Scientist: The target is phytanoyl-CoA dioxygenase from Pseudomonadota: MAAMAARLMGSETARIFHDHVLVKEPGNTVVTPWHHDQPYYLVDGEQSVSFWVTVDPVPRDRSVEYIATSHRWGKTFRPKRFDGTDLYPDDSTEFVPDIDKQRDQFDIRGWEMQPGDAVAFHFRTLHGAPANNSTTRRRVTSIRWVGDDARFIRRNAKTSPDFPGLEFTDGAPFQGEEFPVLYPKPTITRGNV

The starting minibinder is: RDLFLGGLRAFLVEEEEDGERVVWLAVAMDADDPAITLLARKPDPTRAERADALIDRLARLLPDVDRAEIEREVREAVARQ

Colleague: All structures and effects discussed here are a structural model's predictions, plausible but unverified by measurement.

Scientist: What happens with R1K, L12K and L38N in the binder?

Colleague: The variant ranks far worse than the starting design, which remains the incumbent. Beforehand, loop residue R1 sits near the target's like-charged R7, while strand residues L12 and L38 graze the target's R7 and D117/A118, respectively. The variant has no reliable placement on the target, and no single mutation can be blamed.

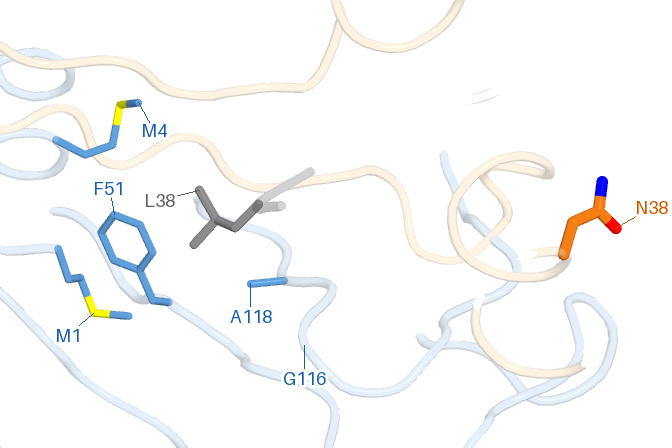
L38N overlaid on the earlier pose near target M4, F51 and A118, with the old side chain gray, the new one orange and target residues blue. Each close-up shows one of several predicted models, with close polar atoms joined by dashes; the description keeps to bonds found in a majority of the models.

Scientist: What about F11L, I36M and T37S?

Colleague: The predicted effect is strongly negative. In the incumbent, F11 on the second strand rests against target M4, R7 and L8, and I36 and T37 on the fourth skim the target strand around A118. Losing the aromatic ring or two strand-favoring, beta-branched residues might matter, but the new pose is too uncertain to tell.

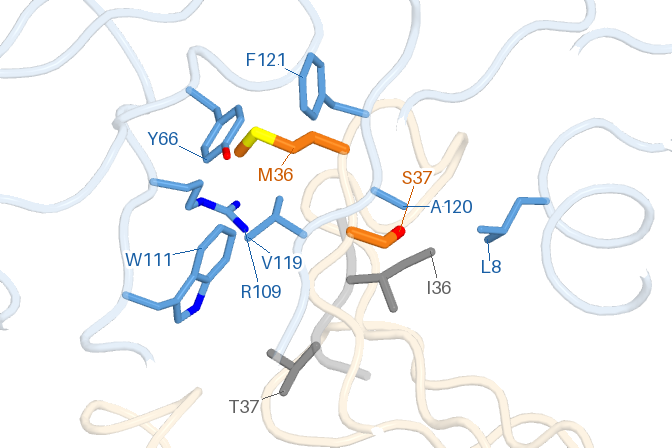
I36M and T37S overlaid on the earlier pose near target L8, W111 and A120.

Scientist: And V13K, A26M and D30Q?

Colleague: They come out far behind in the prediction, with no dependable pose. The binder's strand residues V13 and A26 originally touch target M4, and its loop residue D30 forms a salt bridge with target R72. The variant puts longer side chains beside that methionine and removes the bridging charge; either could hurt.

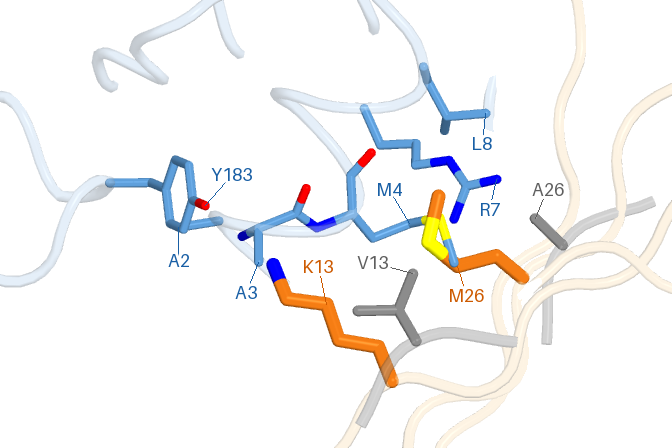
V13K and A26M overlaid on the earlier pose near target A3, M4 and R7.

Scientist: How do F11D, I36G and L38F fare?

Colleague: This variant ranks worse, and its placement is unresolved. Aspartate replaces the binder's ring against target M4 and L8, while flexible glycine and bulky phenylalanine enter the strand that brushes target A118. Charge on a nonpolar patch and a loosened strand are both plausible costs.

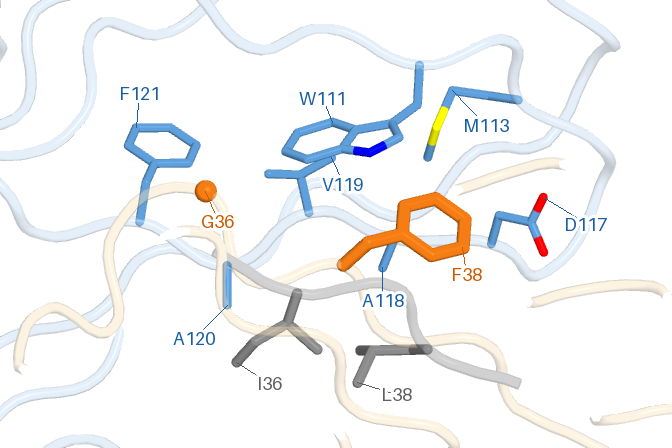
L38F and I36G overlaid on the earlier pose near target W111, M113 and V119.

Scientist: What does A26F do alone?

Colleague: It is predicted to diminish binding sharply. The binder's alanine, on the third strand, lies against target M4, whereas phenylalanine yields no trustworthy pose. I infer that there is little room for a ring there.

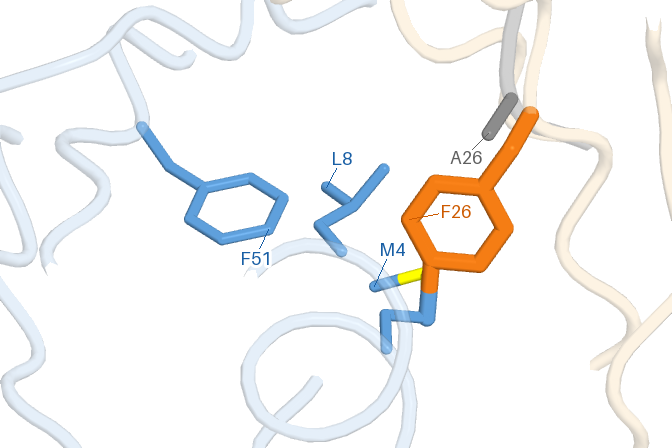
A26F beside target M4, L8 and F51.

Scientist: And R57K, in the binder's first helix?

Colleague: It ranks about level, so the incumbent stays. Lysine keeps arginine's salt bridge with target D117, suggesting that either positive side chain serves. Elsewhere, binder D33 and A35 gain hydrogen bonds to target H71 and F121, while binder E17 loses one to target M1.

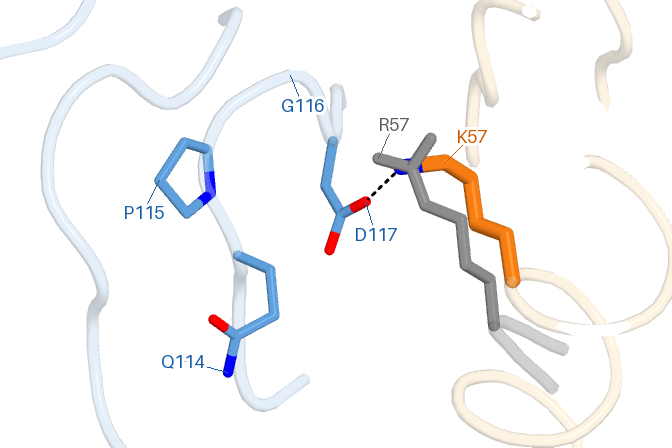
R57K beside target G116 and D117.

Scientist: What about A26Y, P34L and A35Y?

Colleague: The predicted effect is heavily negative, and the model cannot settle on a pose. The binder's loop residues P34 and A35 originally just reach target A120, and A26 meets target M4. Tyrosine at 26 may crowd the interface as phenylalanine seems to, though the loop mutations could also contribute.

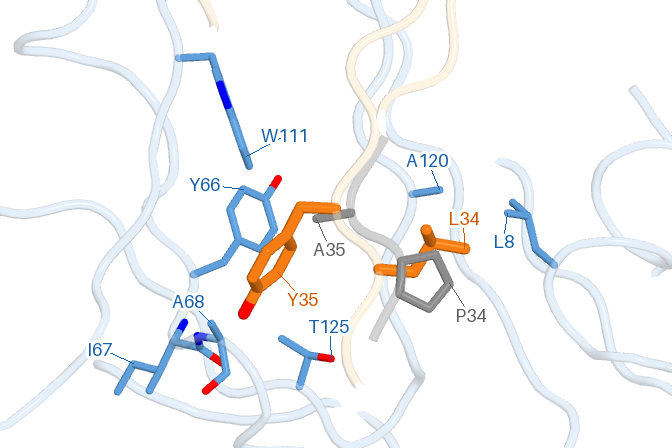
A35Y and P34L near target L8, Y66 and A120.

Scientist: How about R1S, L38Y and R60Q?

Colleague: Together they are predicted to boost binding greatly, giving a new incumbent with a shifted pose. Serine removes a positive charge near target R7, although binder R9 now approaches that arginine. Y38 lies against target W111, M113, D117 and V119 and hydrogen-bonds to D117, where leucine made only glancing contact. At helix position 60, a faint contact with target E112 disappears. Binder A35 also gains a backbone hydrogen bond with target H122. The credit belongs to the combination.

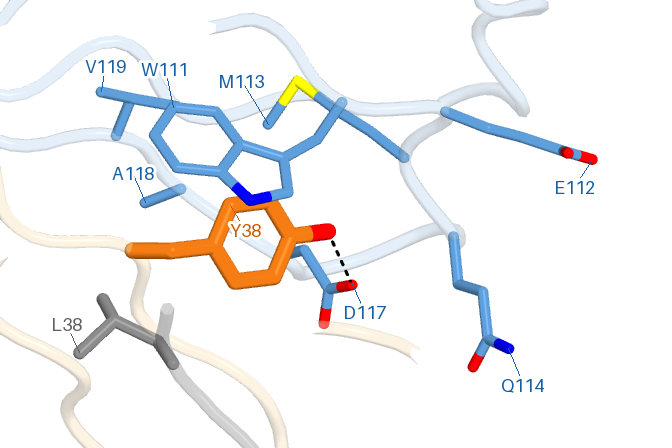
L38Y near target W111, M113 and D117, with the old binder overlaid on the new pose.

Scientist: From that incumbent, what do R9Y, L12A and L39Y do?

Colleague: They rank much worse. Neither Y9 nor A12 holds a steady contact, so the charge clash between binder R9 and target R7 goes, but the salt bridge from binder D2 to R7 is lost too. On the fourth strand, Y39 retains leucine's contacts with target M4 and F51 and its backbone bond to A118, and also reaches L8 and A120. Binder T37 loses target L8, so the larger ring may be displacing a neighbor.

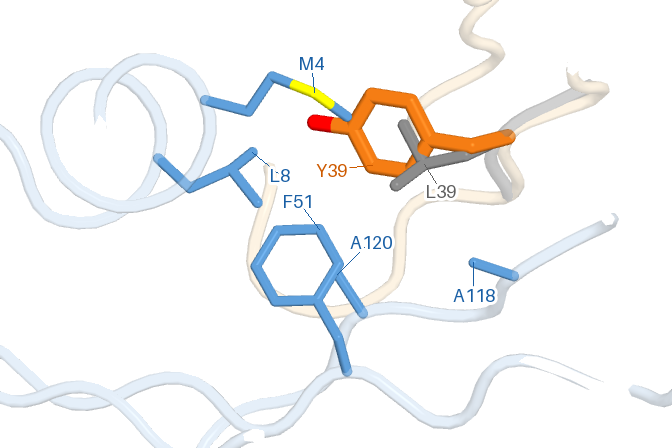
L39Y among target M4, L8, F51 and A120.

Scientist: And L61K?

Colleague: It falls far behind in the prediction. In the incumbent, this binder helix leucine only grazes target W111, while lysine leans against it. That closer contact does not explain the drop; perhaps a charge is poorly accommodated in leucine's place.

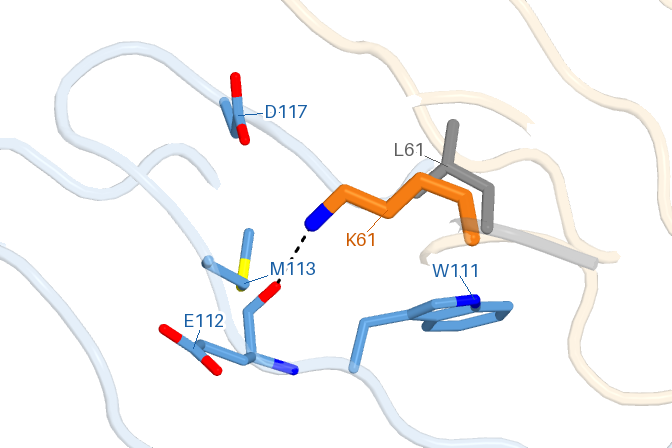
L61K beside target W111 and M113.

Scientist: What about A77F, in the binder's second helix?

Colleague: It comes out ahead in the prediction and becomes the incumbent. Neither side chain steadily touches the target, so the effect is presumably indirect, perhaps through packing within the binder. Binder F11 gains contacts with target M4 and L8, and V13 with target A3, while M29 and Y38 lose theirs with target R109 and V119, respectively.

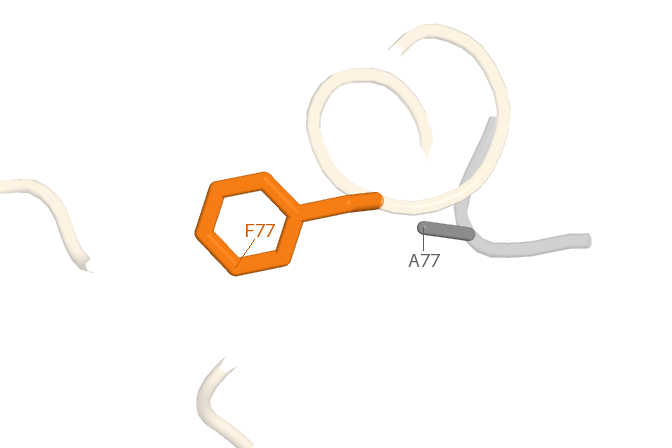
A77F, with no target residue close enough to draw.

Scientist: How do F11A, L39R and R41Y perform?

Colleague: They are predicted to diminish binding substantially, and the pose moves. At binder position 11, alanine keeps only target R7, giving up M4 and L8. R39 loses leucine's contacts with target M4, F51, A118 and A120, along with the backbone bond to A118. Further along that strand, Y41 loses arginine's light touch on target G116. Stripping two hydrophobic anchors is the likely cause, though their shares cannot be separated.

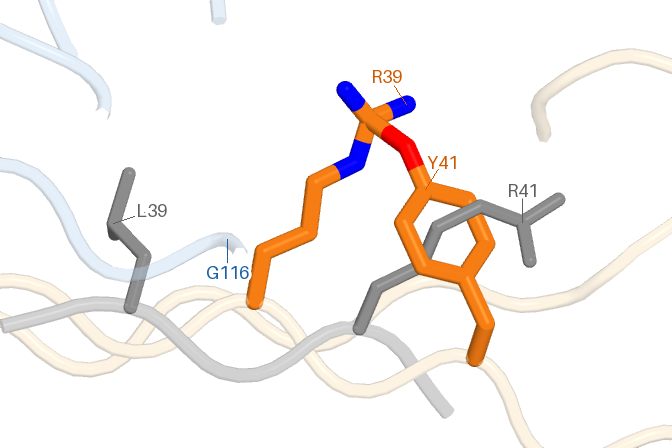
L39R and R41Y near target G116, with the old binder overlaid on the new pose.

Scientist: And M29Q, in a binder loop?

Colleague: The predicted effect is negative. Methionine touches target W111 and bonds to target R109 through its backbone. Glutamine still touches W111, and both contacts and hydrogen-bonds to R109, while binder Y38 loses target M113. Possibly a polar amide suits the tryptophan's surroundings less than methionine does.

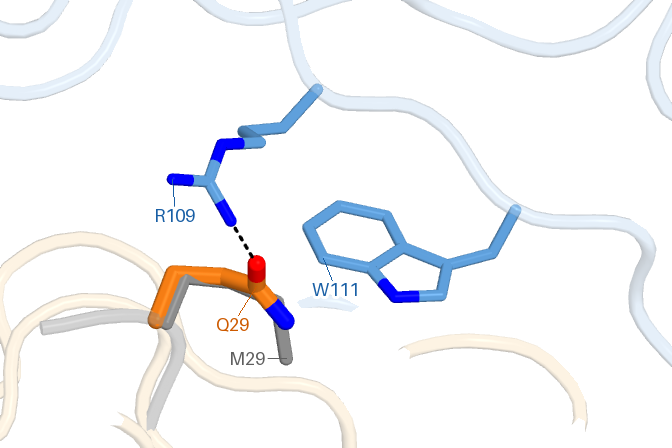
M29Q beside target R109 and W111.

Scientist: What does P34V do?

Colleague: It ranks worse. Both residues touch target L8, but binder E15 loses hydrogen bonds to the backbone of target A2 and M4, and binder L39 loses target A120. Proline's rigidity may hold this loop in a shape that supports those other contacts.

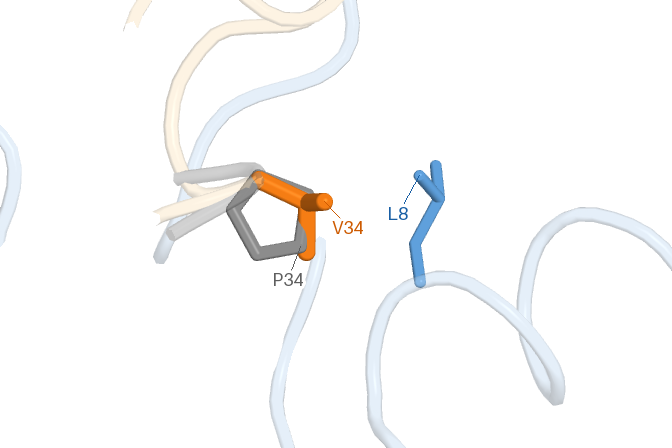
P34V beside target L8.

Scientist: And Y38L?

Colleague: Restoring leucine is predicted to boost binding, and this variant becomes the incumbent. Leucine keeps the contacts with target W111 and M113 but gives up tyrosine's contact and hydrogen bond with D117. Binder R41 gains a backbone bond with target G116, while M29 loses its bond to target R109. The smaller side chain may let the strands pair further. In this background, the earlier gain does not depend on tyrosine.

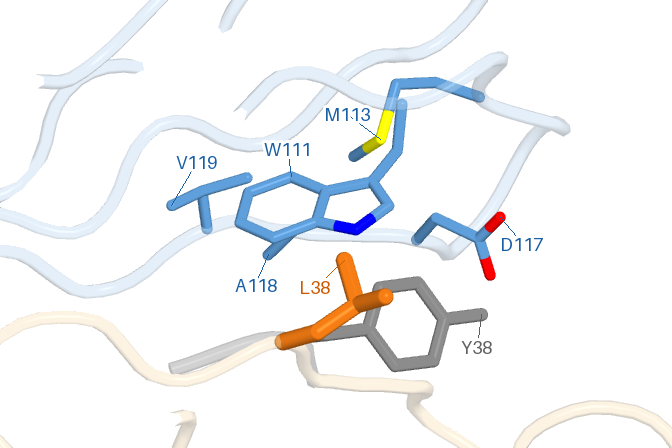
Y38L beside target W111, M113 and D117.

Scientist: What about F11I?

Colleague: The predicted effect is neutral, and the incumbent stands. Isoleucine keeps target M4 and R7 but no longer reaches L8, while binder D33 and L39 pick up target H71 and V119, respectively. Aromatic character appears dispensable here.

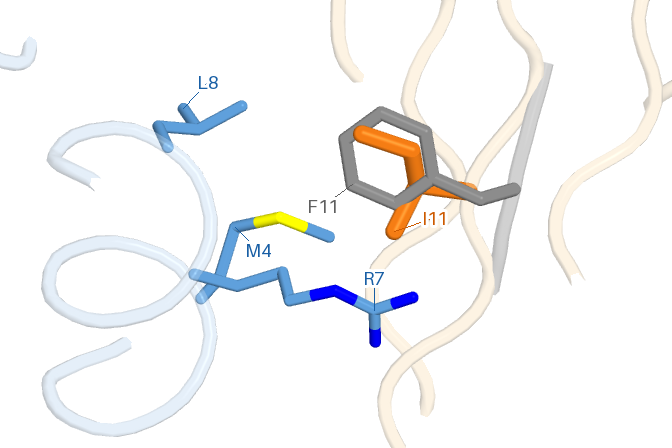
F11I beside target M4, R7 and L8.

Scientist: Which design is best overall?

Colleague: The one carrying R1S, R60Q and A77F, with leucine back at 38. It ranks far better than the start and has a confidently predicted interface, although none of its three new side chains steadily touches the target. Its sequence is: SDLFLGGLRAFLVEEEEDGERVVWLAVAMDADDPAITLLARKPDPTRAERADALIDRLAQLLPDVDRAEIEREVREFVARQ

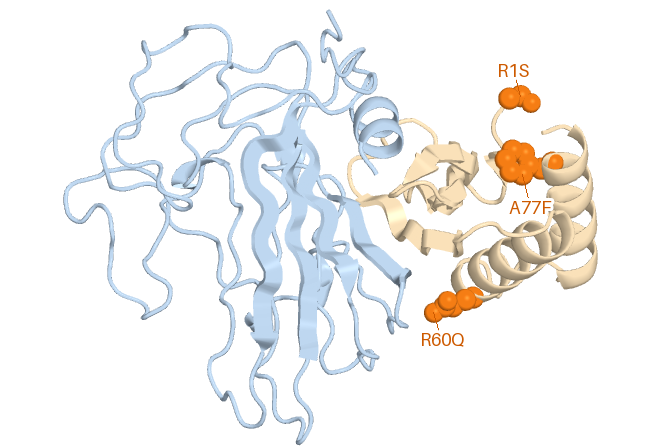
The final complex, with the target pale blue, the binder pale orange and side chains that differ from the start as orange spheres.

Scientist: So what does this target want from a binder?

Colleague: The predictions favor backbone pairing supported by hydrophobic side chains. Binder A35, T37, L39 and R41 hydrogen-bond to the backbone of target H122, A120, A118 and G116, respectively. Around target M4, they favor a sizable hydrophobe at binder position 11, either phenylalanine or isoleucine, and a small residue at 26, with V13, W24 and L39 completing the patch. Target W111 is covered by binder M29, I36, L38 and L61, with leucine preferred to tyrosine at 38.

At the edges, the best model places binder E15 and E17 against the backbone at the target's N-terminus, and pairs binder D2, E16 and D33 with target R7, K185 and R72. Arginine or lysine at binder position 57 complements target D117. Proline is favored at 34 and, away from the interface, phenylalanine at 77.

The predictions argue against a ring at 26, glutamine at 29, valine at 34 and lysine at 61. Tyrosine and arginine at 39 also look risky, though each appears only alongside other mutations.